Design review of a nanobody against thymidylate kinase

The site on Acinetobacter baumannii thymidylate kinase presents a binder with mixed chemistry. Leucines and aromatic rings offer nonpolar surface to cover, but they lie among acidic and basic side chains, several of them on loops. A binder has to bury the one kind without leaving the other stripped of water and short of partners.

Target sequence: MFISFEGTEGVGKTTLIRKIHQHFEEQGKQVVLTREPGGTPLAEQIRSMLLAVNHNENMSHDTELLLIYAARAQHLQQVILPALESNKIVLSDRFTDASFAYQCSGRGLSQDKLQLLNQNFVSSMPEVTFWLDAPIELGMNRARERGALDRFEQEKLSFFTKVREGYETLWKAEPERIKRLDATQSPDQVFEQALQYLA

Starting nanobody sequence: QVQLVESGGGLVQAGGSLRLSCAASGFTLDGSTMAWFRRAPGKEREFVAYISPSGSTTEYTDSVKGRFTISRDHAKNTVSLQMNSLRPEDTAVYYCAKRTLVLYGFEYYWGQGTRVTVSA

Computed backbone of the complex, before any changes:
């Protein structure tokens, strides 16, 4: 079983992953915890390139997308597919849906480029994707209390609003795979919602 | 190591001019949105000026329009703020800021600030 977890930073993905991991281990299941980009030594090197902020040049959006997919191809071949062939449960912190939400919806990259990469390099998709959804303003409450957002805060809000809209678009297109979880609820309530979809 | 260093601050009489400079160390400013912000004593940081990556689009807060000019020099890897017709209310610490895209978001890098004092 291949399960992915999606959402913006701070919505509680790590906590939910740990609870789901423990749930399957208590049932005697073998579980692989992994993340994207990353999951192999080579893919983790690519992740470090994507996270670096002190380049001598700015990374283009196309380069970012290609590096994500290079890491994903290595991760699928070396970790995800072997684990699935061995009847293990794979829990991945993000997968292809994050590329649509962040790179296409958030940054404005062409969906055609993403679809071409998915068709040619992504041979397995999660059976279930949990989308942890919460209002974007949670990180902006302090600025709103003062009555104004500065320009950088406005651009950050705009970007993450587009990211959330991307996840919502995917959820509406694939409701059998993607399950929305209300991340404003307690961690235990979010976990119980997730378990209902795994029964 | 990513670092922004402002310079050009100082004491100036009302009606005078200053030119602030922001130099980047350890990275290029090419392709980056750059801005100037300021913080007056006892007040919150406020937006002053914005420049697009190409330099083709600029924006200013209303109180500085027509007096301040933001510019960038790709060869020198700097952003500048020319401040003319200075007023006592322009007294503040001025900060250079860079918006940097990271994999799943943004980081904002701030310089240390340079002090501008405008005397009556």
């Amino acid at each position: 079983m291949f399960i992915s977890f999606e959402g913006t930073e701070g919505v509680g993905k790590t906590t939910l992953i740990r609870k789901i991991h423990q749930h399957f281990e208590e049932q005697g299941k073998q579980v692989v915890l992994t993340r994207e980009p990353g999951g192999t030594p080579l893919a983790e090197q690519i992740r470090s390139m994507l996270l670096a902020v002190n380049h001598n040049e700015n990374m283009s959006h196309d380069t970012e997308l290609l590096l994500i997919y290079a890491a994903r191809a290595q991760h699928l071949q070396q970790v995800i597919l072997p684990a699935l062939e061995s009847n293990k449960i794979v829990l991945s912190d993000r997968f292809t849906d994050a590329s649509f939400a962040y790179q296409c919806s958030g940054r404005g990259l062409s969906q055609d480029k993403l679809q071409l990469l998915n068709q040619n390099f992504v041979s397995s998709m999660p059976e279930v994707t949990f989308w942890l959804d919460a209002p974007i303003e949670l990180g902006m409450n302090r600025a709103r209390e003062r009555g104004a957002l500065d320009r950088f805060e406005q651009e950050k809000l705009s970007f993450f609003t587009k990211v959330r809209e991307g996840y919502e678009t995917l959820w509406k297109a694939e409701p059998e795979r993607i399950k929305r979880l209300d991340a404003t609820q307690s961690p235990d309530q979010v976990f119980e919602q997730a378990l209902q979809y795994l029964a | 190591q990513v670092q922004l260093v402002e310079s050009g601050g100082g004491l100036v009489q009302a009606g005078g001019s200053l030119r602030l400079s922001c130099a980047a160390s350890g990275f290029t400013l090419d392709g980056s949105t750059m801005a100037w912000f300021r913080r007056a004593p006892g007040k919150e940081r406020e937006f002053v000026a914005y420049i697009s990556p190409s330099g083709s689009t600029t924006e200013y807060t209303d109180s500085v329009k027509g007096r301040f000019t933001i510019s960038r020099d790709h060869a020198k890897n700097t952003v500048s703020l020319q401040m003319n017709s200075l007023r006592p209310e322009d007294t503040a610490v001025y900060y250079c800021a860079k918006r940097t895209l990271v994999l799943y978001g943004f980081e904002y890098y701030w310089g240390q600030g340079t002090r501008v004092t405008v005397s009556a």

Every structure here is predicted, and every binding outcome is inferred from those models, not measured. Residues are numbered sequentially along each chain, with no antibody numbering scheme. Each variant is compared with the parent, meaning the best design up to that point.

T100Y, in the binder's CDR3, leaves predicted affinity about where it was. Thr100 rests against target Val53, and the tyrosine keeps that contact while reaching target His55 for packing and a hydrogen bond. Binder Phe106 also meets target Lys156. The added contacts bring no clear benefit, and the starting design remains the parent.

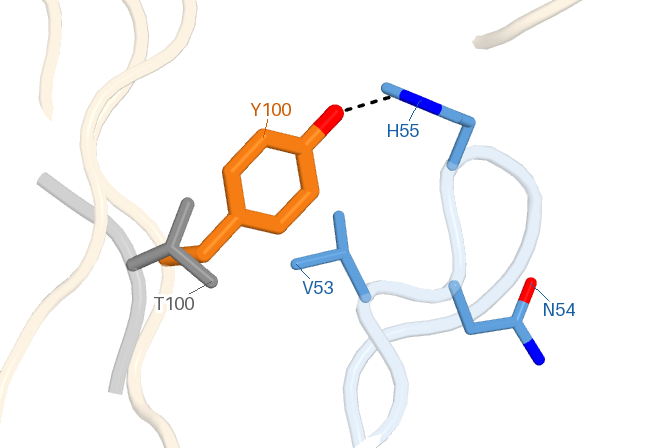
T100Y is shown with the old side chain in gray, the new one in orange, and target Val53, Asn54 and His55 in blue. Each close-up shows one of several predicted models, with close polar atoms joined by dashes; the text goes by what most predictions agree on, which may be fewer bonds.

V102L, also in CDR3, performs on a par with the parent in silico. Both residues hydrogen-bond to target Arg107 through the backbone, which may explain the tolerance for a longer side chain. Leucine adds packing against target Val53, and binder Phe106 again reaches target Lys156, but Val102 is retained.

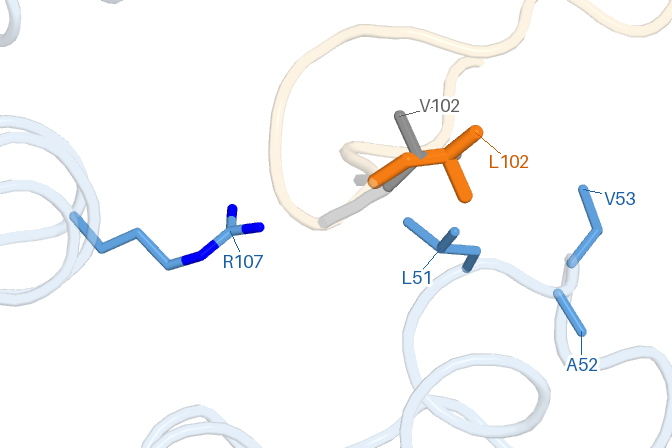
V102L is shown with target Leu51, Ala52, Val53 and Arg107.

With Y50W in CDR2, predicted affinity holds steady. Tyr50 lies against target Arg151, whereas tryptophan leans on target Phe152, and the contact between binder Phe106 and target Lys156 recurs. One aromatic contact appears to substitute for another, and the parent is unchanged.

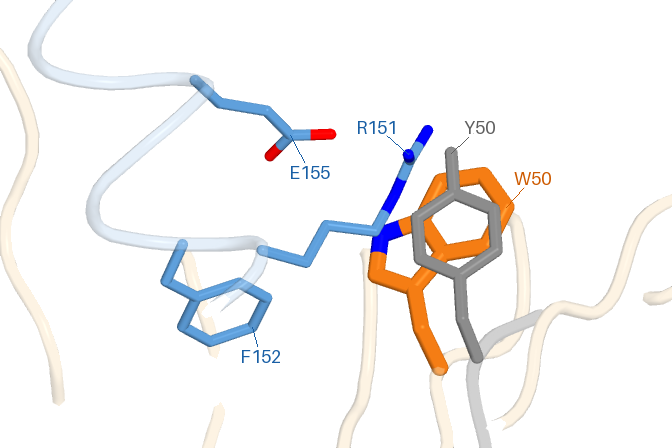
Y50W is shown with target Arg151, Phe152 and Glu155.

Y108H, late in CDR3, makes no appreciable difference in silico. Tyr108 packs against target Phe152 and Lys156 and hydrogen-bonds to the Phe152 backbone. Histidine keeps only the Phe152 packing, while binder Phe106 picks up Lys156. The mutation is not kept, but it suggests that the tyrosine's hydrogen bond is dispensable.

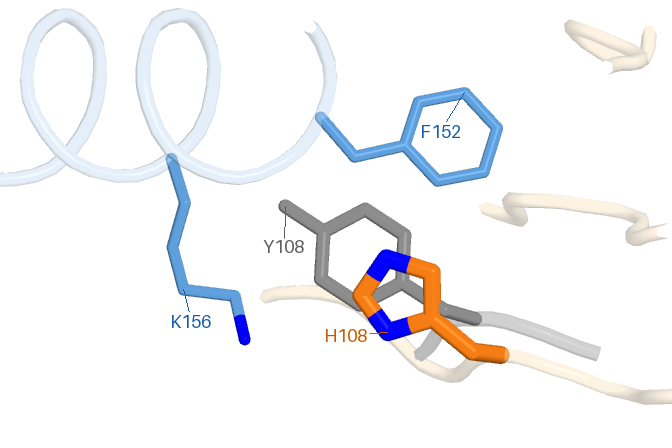
Y108H is shown with target Phe152 and Lys156.

The CDR1 mutation G26S matches the parent in predicted affinity and is set aside. Gly26 only grazes target Asn54, and serine is just as loosely associated with target His55 and Asn56, as befits the rim of an interface. Binder Phe106 meets target Lys156 here too, a contact that recurs across such different mutations that it probably says little about any of them.

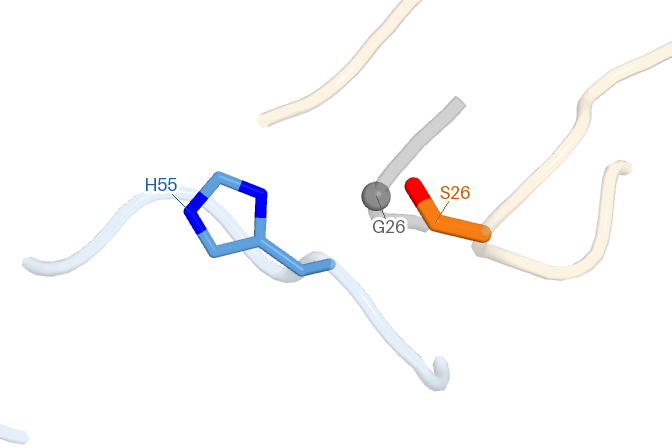
G26S is shown with target His55.

Y104V, in the middle of CDR3, underperforms the parent in silico. Tyr104 fits against target Pro37, Arg94 and Tyr102, all plausible partners for a broad, flat ring. The valine variant cannot be placed reliably on the target, so its contacts are unknown. A short, branched side chain probably cannot span the same space.

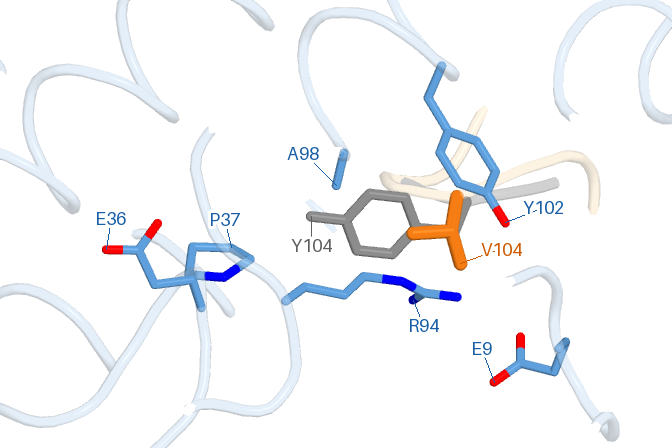
Y104V is shown with target Glu9, Glu36, Pro37, Arg94, Ala98 and Tyr102.

Predicted affinity falls with Y50E. The mutation removes the ring that lies against target Arg151, and the model settles on no dependable binding arrangement. Glutamate might seem a natural partner for arginine, but target Glu155 is nearby and binder Glu59 already pairs with Arg151. Lost packing and crowded negative charge are both possible causes.

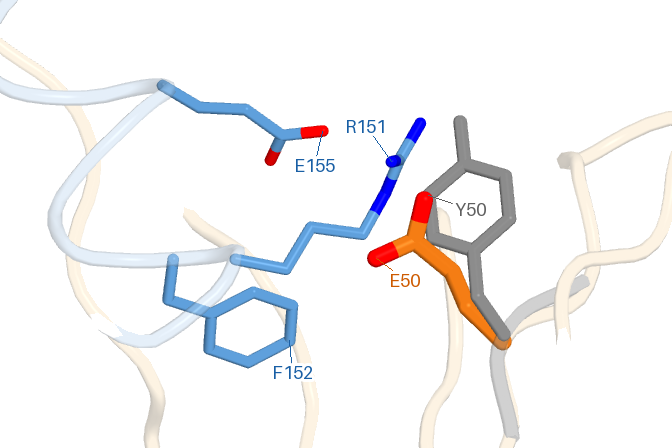
Y50E is laid onto the parent's pose, with target Arg151, Phe152 and Glu155.

Y104M also underperforms in silico. Methionine is longer and more adaptable than valine, yet the tyrosine's contacts with target Pro37, Arg94 and Tyr102 again give way to an uncertain pose. Hydrophobicity and reach alone seem insufficient here, and Tyr104 stays.

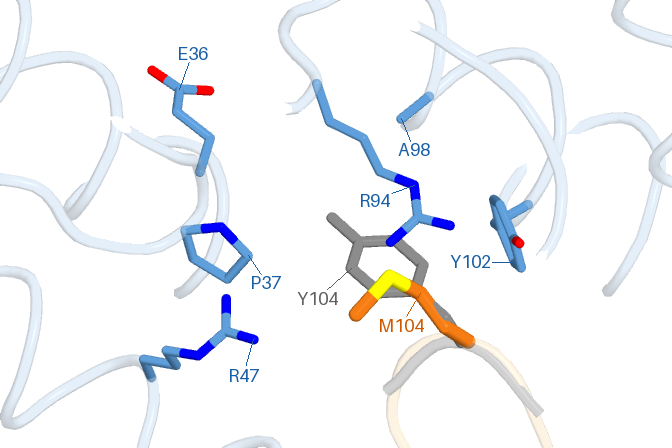
Y104M is shown with target Glu36, Pro37, Arg47, Arg94, Ala98 and Tyr102.

D30E, in CDR1, has little effect on predicted affinity. Asp30 makes a backbone hydrogen bond to target Asn58, which glutamate merely brushes. Binder Thr100 loses target Val53 while binder Phe106 gains target Lys156. These shifts appear either minor or mutually offsetting, and the parent stands.

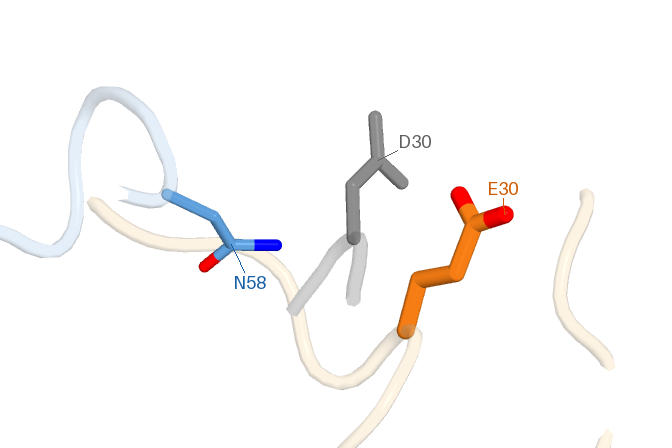
D30E is shown with target Asn58.

Y108W comes out level with the parent in silico and is not adopted. Like histidine, tryptophan keeps the packing against target Phe152 but gives up the backbone hydrogen bond and the contact with target Lys156. Binder Val2 and Phe27 now touch target Asn56, and binder Phe47 touches Phe152, with no evident net gain.

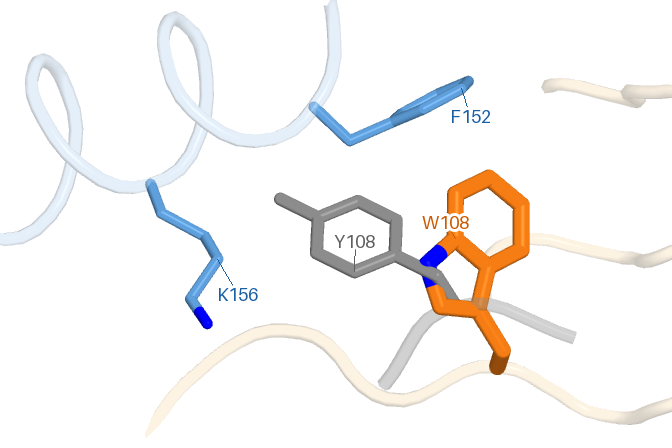
Y108W is shown with target Phe152 and Lys156.

With Y50D, predicted affinity falls. The tyrosine that covers target Arg151 is gone, and the resulting complex is too uncertain to read contacts from. Since both acids fare poorly where tryptophan is tolerated, the likely problem is the exchange of a ring for a charge, whatever the length of the acid.

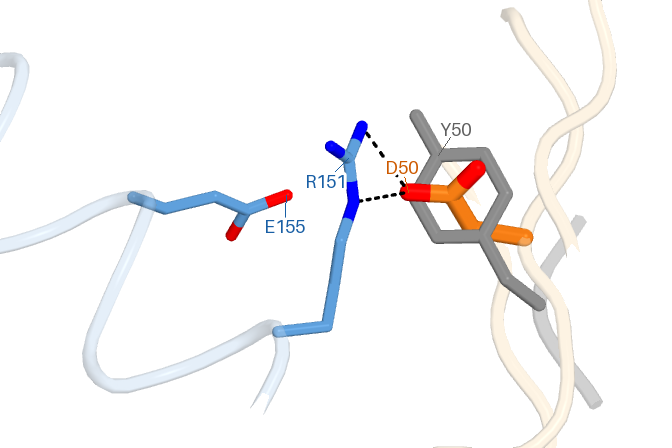
Y50D is shown with target Arg151 and Glu155.

D30N is neutral in silico and leaves the parent in place. The backbone hydrogen bond to target Asn58 disappears and asparagine finds no lasting partner, while binder Phe106 gains target Lys156. Together with D30E, this suggests that neither that bond nor the charge at binder position 30 matters much.

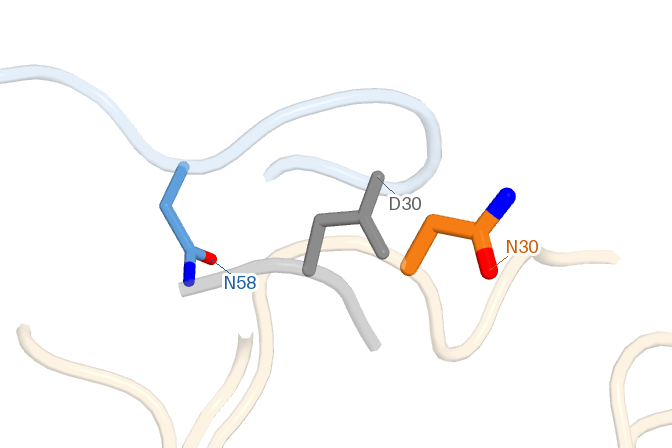
D30N is shown with target Asn58.

Y104Q underperforms the parent in silico by a wide margin. A flexible polar amide replaces the ring held among target Pro37, Arg94 and Tyr102, and no trustworthy pose emerges. Glutamine may fare worse than valine or methionine because it both loses the aromatic surface and is costly to remove from water.

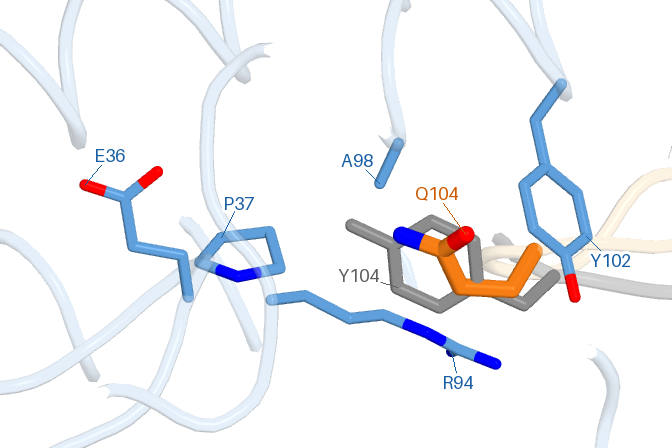
Y104Q is shown with target Glu36, Pro37, Arg94, Ala98 and Tyr102.

Y108E outperforms the parent in silico and is carried forward. The tyrosine's packing and hydrogen bond give way to only glancing contact with target Phe152 and Lys156. Elsewhere, binder Tyr50 gains packing and a hydrogen bond with target Glu155, and binder Arg99 takes up a hydrogen bond to the Phe152 backbone. Binder Thr100 leaves target Val53, and binder Val102 loses its backbone bond to target Arg107. The glutamate's direct contacts do not explain the gain, though attraction to Lys156 or the resettling of its neighbors could contribute.

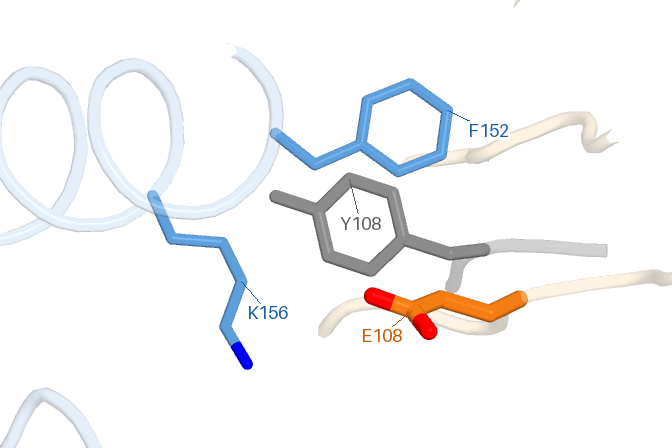
Y108E is shown with target Phe152 and Lys156.

Y109F, made on the parent that now carries Glu108, leaves predicted affinity essentially unchanged. Tyr109 of CDR3 rests on target Val53 in this parent, whereas phenylalanine has no consistent contact with the target. That packing seems to count for little, and the mutation is not kept.

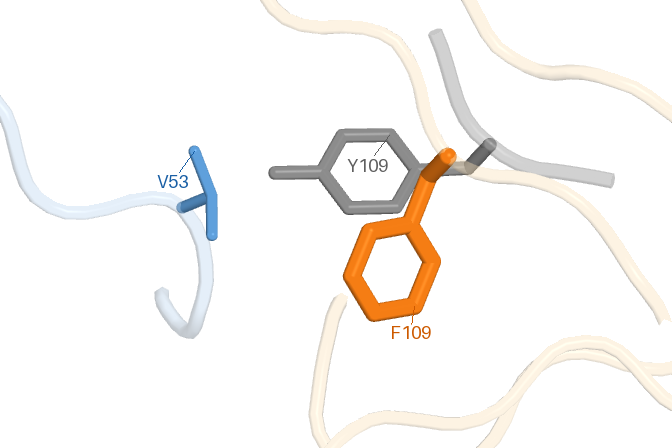
Y109F is shown with target Val53.

Predicted affinity falls when Y50R is introduced. Arginine still lies against target Arg151 and replaces the tyrosine's packing and hydrogen bond at target Glu155 with a salt bridge. Backbone bonds return from binder Asp30 to target Asn58 and from binder Val102 to target Arg107, and binder Leu103 reaches target Glu64. However, binder Thr33 loses target Phe152, and Val102 loses target Leu51. With Arg151 and Glu155 both close, a charge of either sign at binder position 50 may meet repulsion, which would fit the acidic variants too.

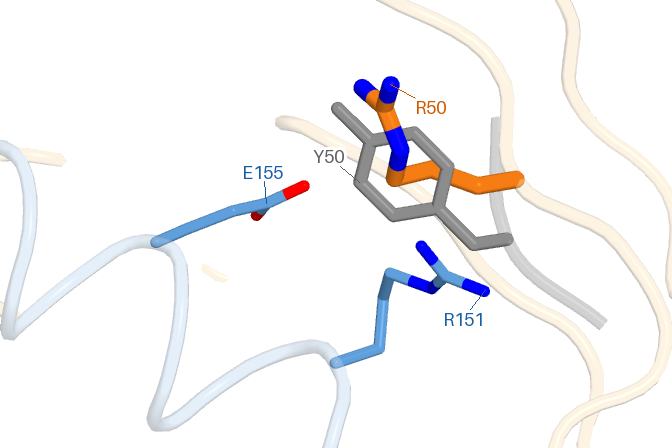
Y50R is shown with target Arg151 and Glu155.

With R99Q in CDR3, predicted affinity rises, and the mutation joins Y108E in the parent. Glutamine preserves the arginine's packing and backbone hydrogen bond at target Phe152, trades the salt bridge with target Glu155 for a hydrogen bond, and packs against target Lys156. Binder Leu101 gains a backbone bond to target Arg107, while binder Glu59 loses its packing against target Arg151. A neutral amide plausibly satisfies the same polar partners without placing positive charge beside Lys156.

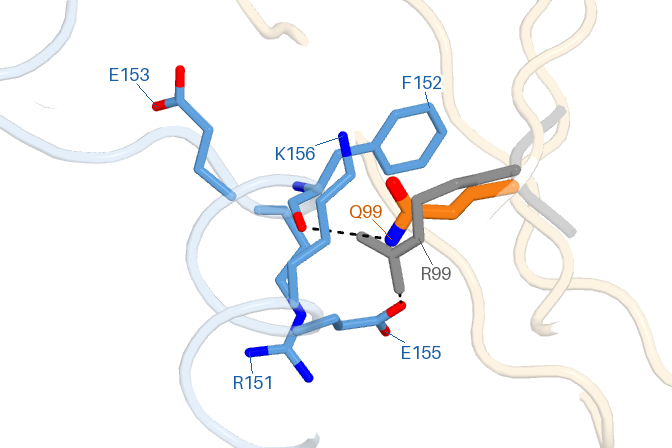
R99Q is shown with target Arg151, Phe152, Glu153, Glu155 and Lys156.

L103F, in CDR3, makes predicted affinity fall steeply. Leucine and phenylalanine touch the same target residues, Pro37, Leu50, Leu51 and Ile68, and the only contact lost is the hydrogen bond from binder Thr33 to target Glu155. The contacts hardly account for so large a drop. One possibility is that the bigger, rigid ring fits this nonpolar pocket poorly and disturbs how the binder sits.

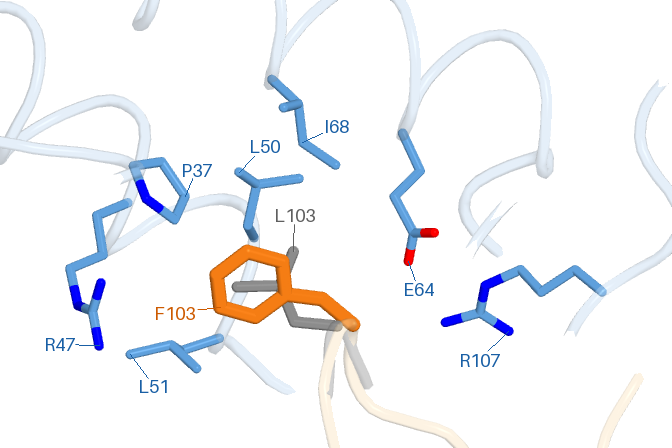
L103F is shown with target Pro37, Arg47, Leu50, Leu51, Glu64, Ile68 and Arg107.

The best design overall is R99Q/Y108E, which far outperforms the starting nanobody in silico, although confidence in its modelled interface is only moderate. In this model binder Glu108 packs against target Phe152 and forms a salt bridge with target Lys156, a closer engagement than it has alongside Arg99. R99Q is tested only with Glu108 present, so its effect alone is unknown.

Final nanobody sequence: QVQLVESGGGLVQAGGSLRLSCAASGFTLDGSTMAWFRRAPGKEREFVAYISPSGSTTEYTDSVKGRFTISRDHAKNTVSLQMNSLRPEDTAVYYCAKQTLVLYGFEEYWGQGTRVTVSA

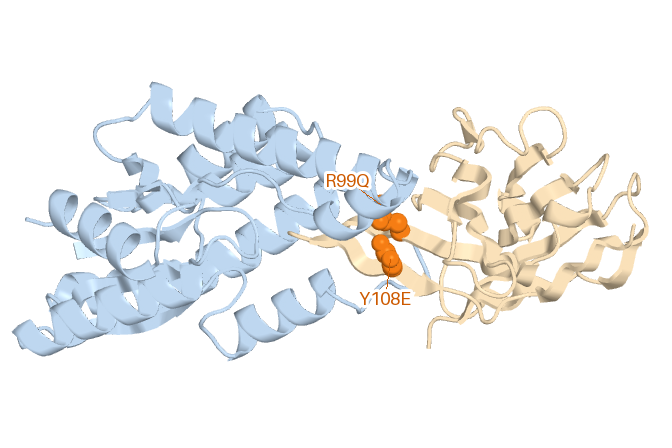
The whole final complex is shown with the target in pale blue, the binder in pale orange, and the R99Q/Y108E side chains as orange spheres.

For this target, the predictions favor a CDR3 that presents well-fitted hydrophobic side chains. Binder position 103 prefers leucine to phenylalanine against target Pro37, Leu50, Leu51 and Ile68. Binder position 104 prefers tyrosine against target Pro37, Arg94, Ala98 and Tyr102, and none of the nonaromatic replacements tried matches it. Binder Thr33, Ala35, Phe37 and Ala97 surround target Phe152, and binder Leu101 and Phe106 cover target Phe159, though no variant tests these positions.

Along the charged stretch of the target from Arg151 to Lys156, the predictions favor an uncharged aromatic at binder position 50, a neutral hydrogen-bonding glutamine at 99 and glutamate at 108, with the untested Glu59 paired to target Arg151. Binder positions 26, 30, 100, 102 and 109 tolerate the mutations tried but gain nothing clear from them. The changes to avoid, on this computed evidence, are a charge of either sign at position 50, a bulky ring at 103, and loss of the ring at 104, above all to a polar amide.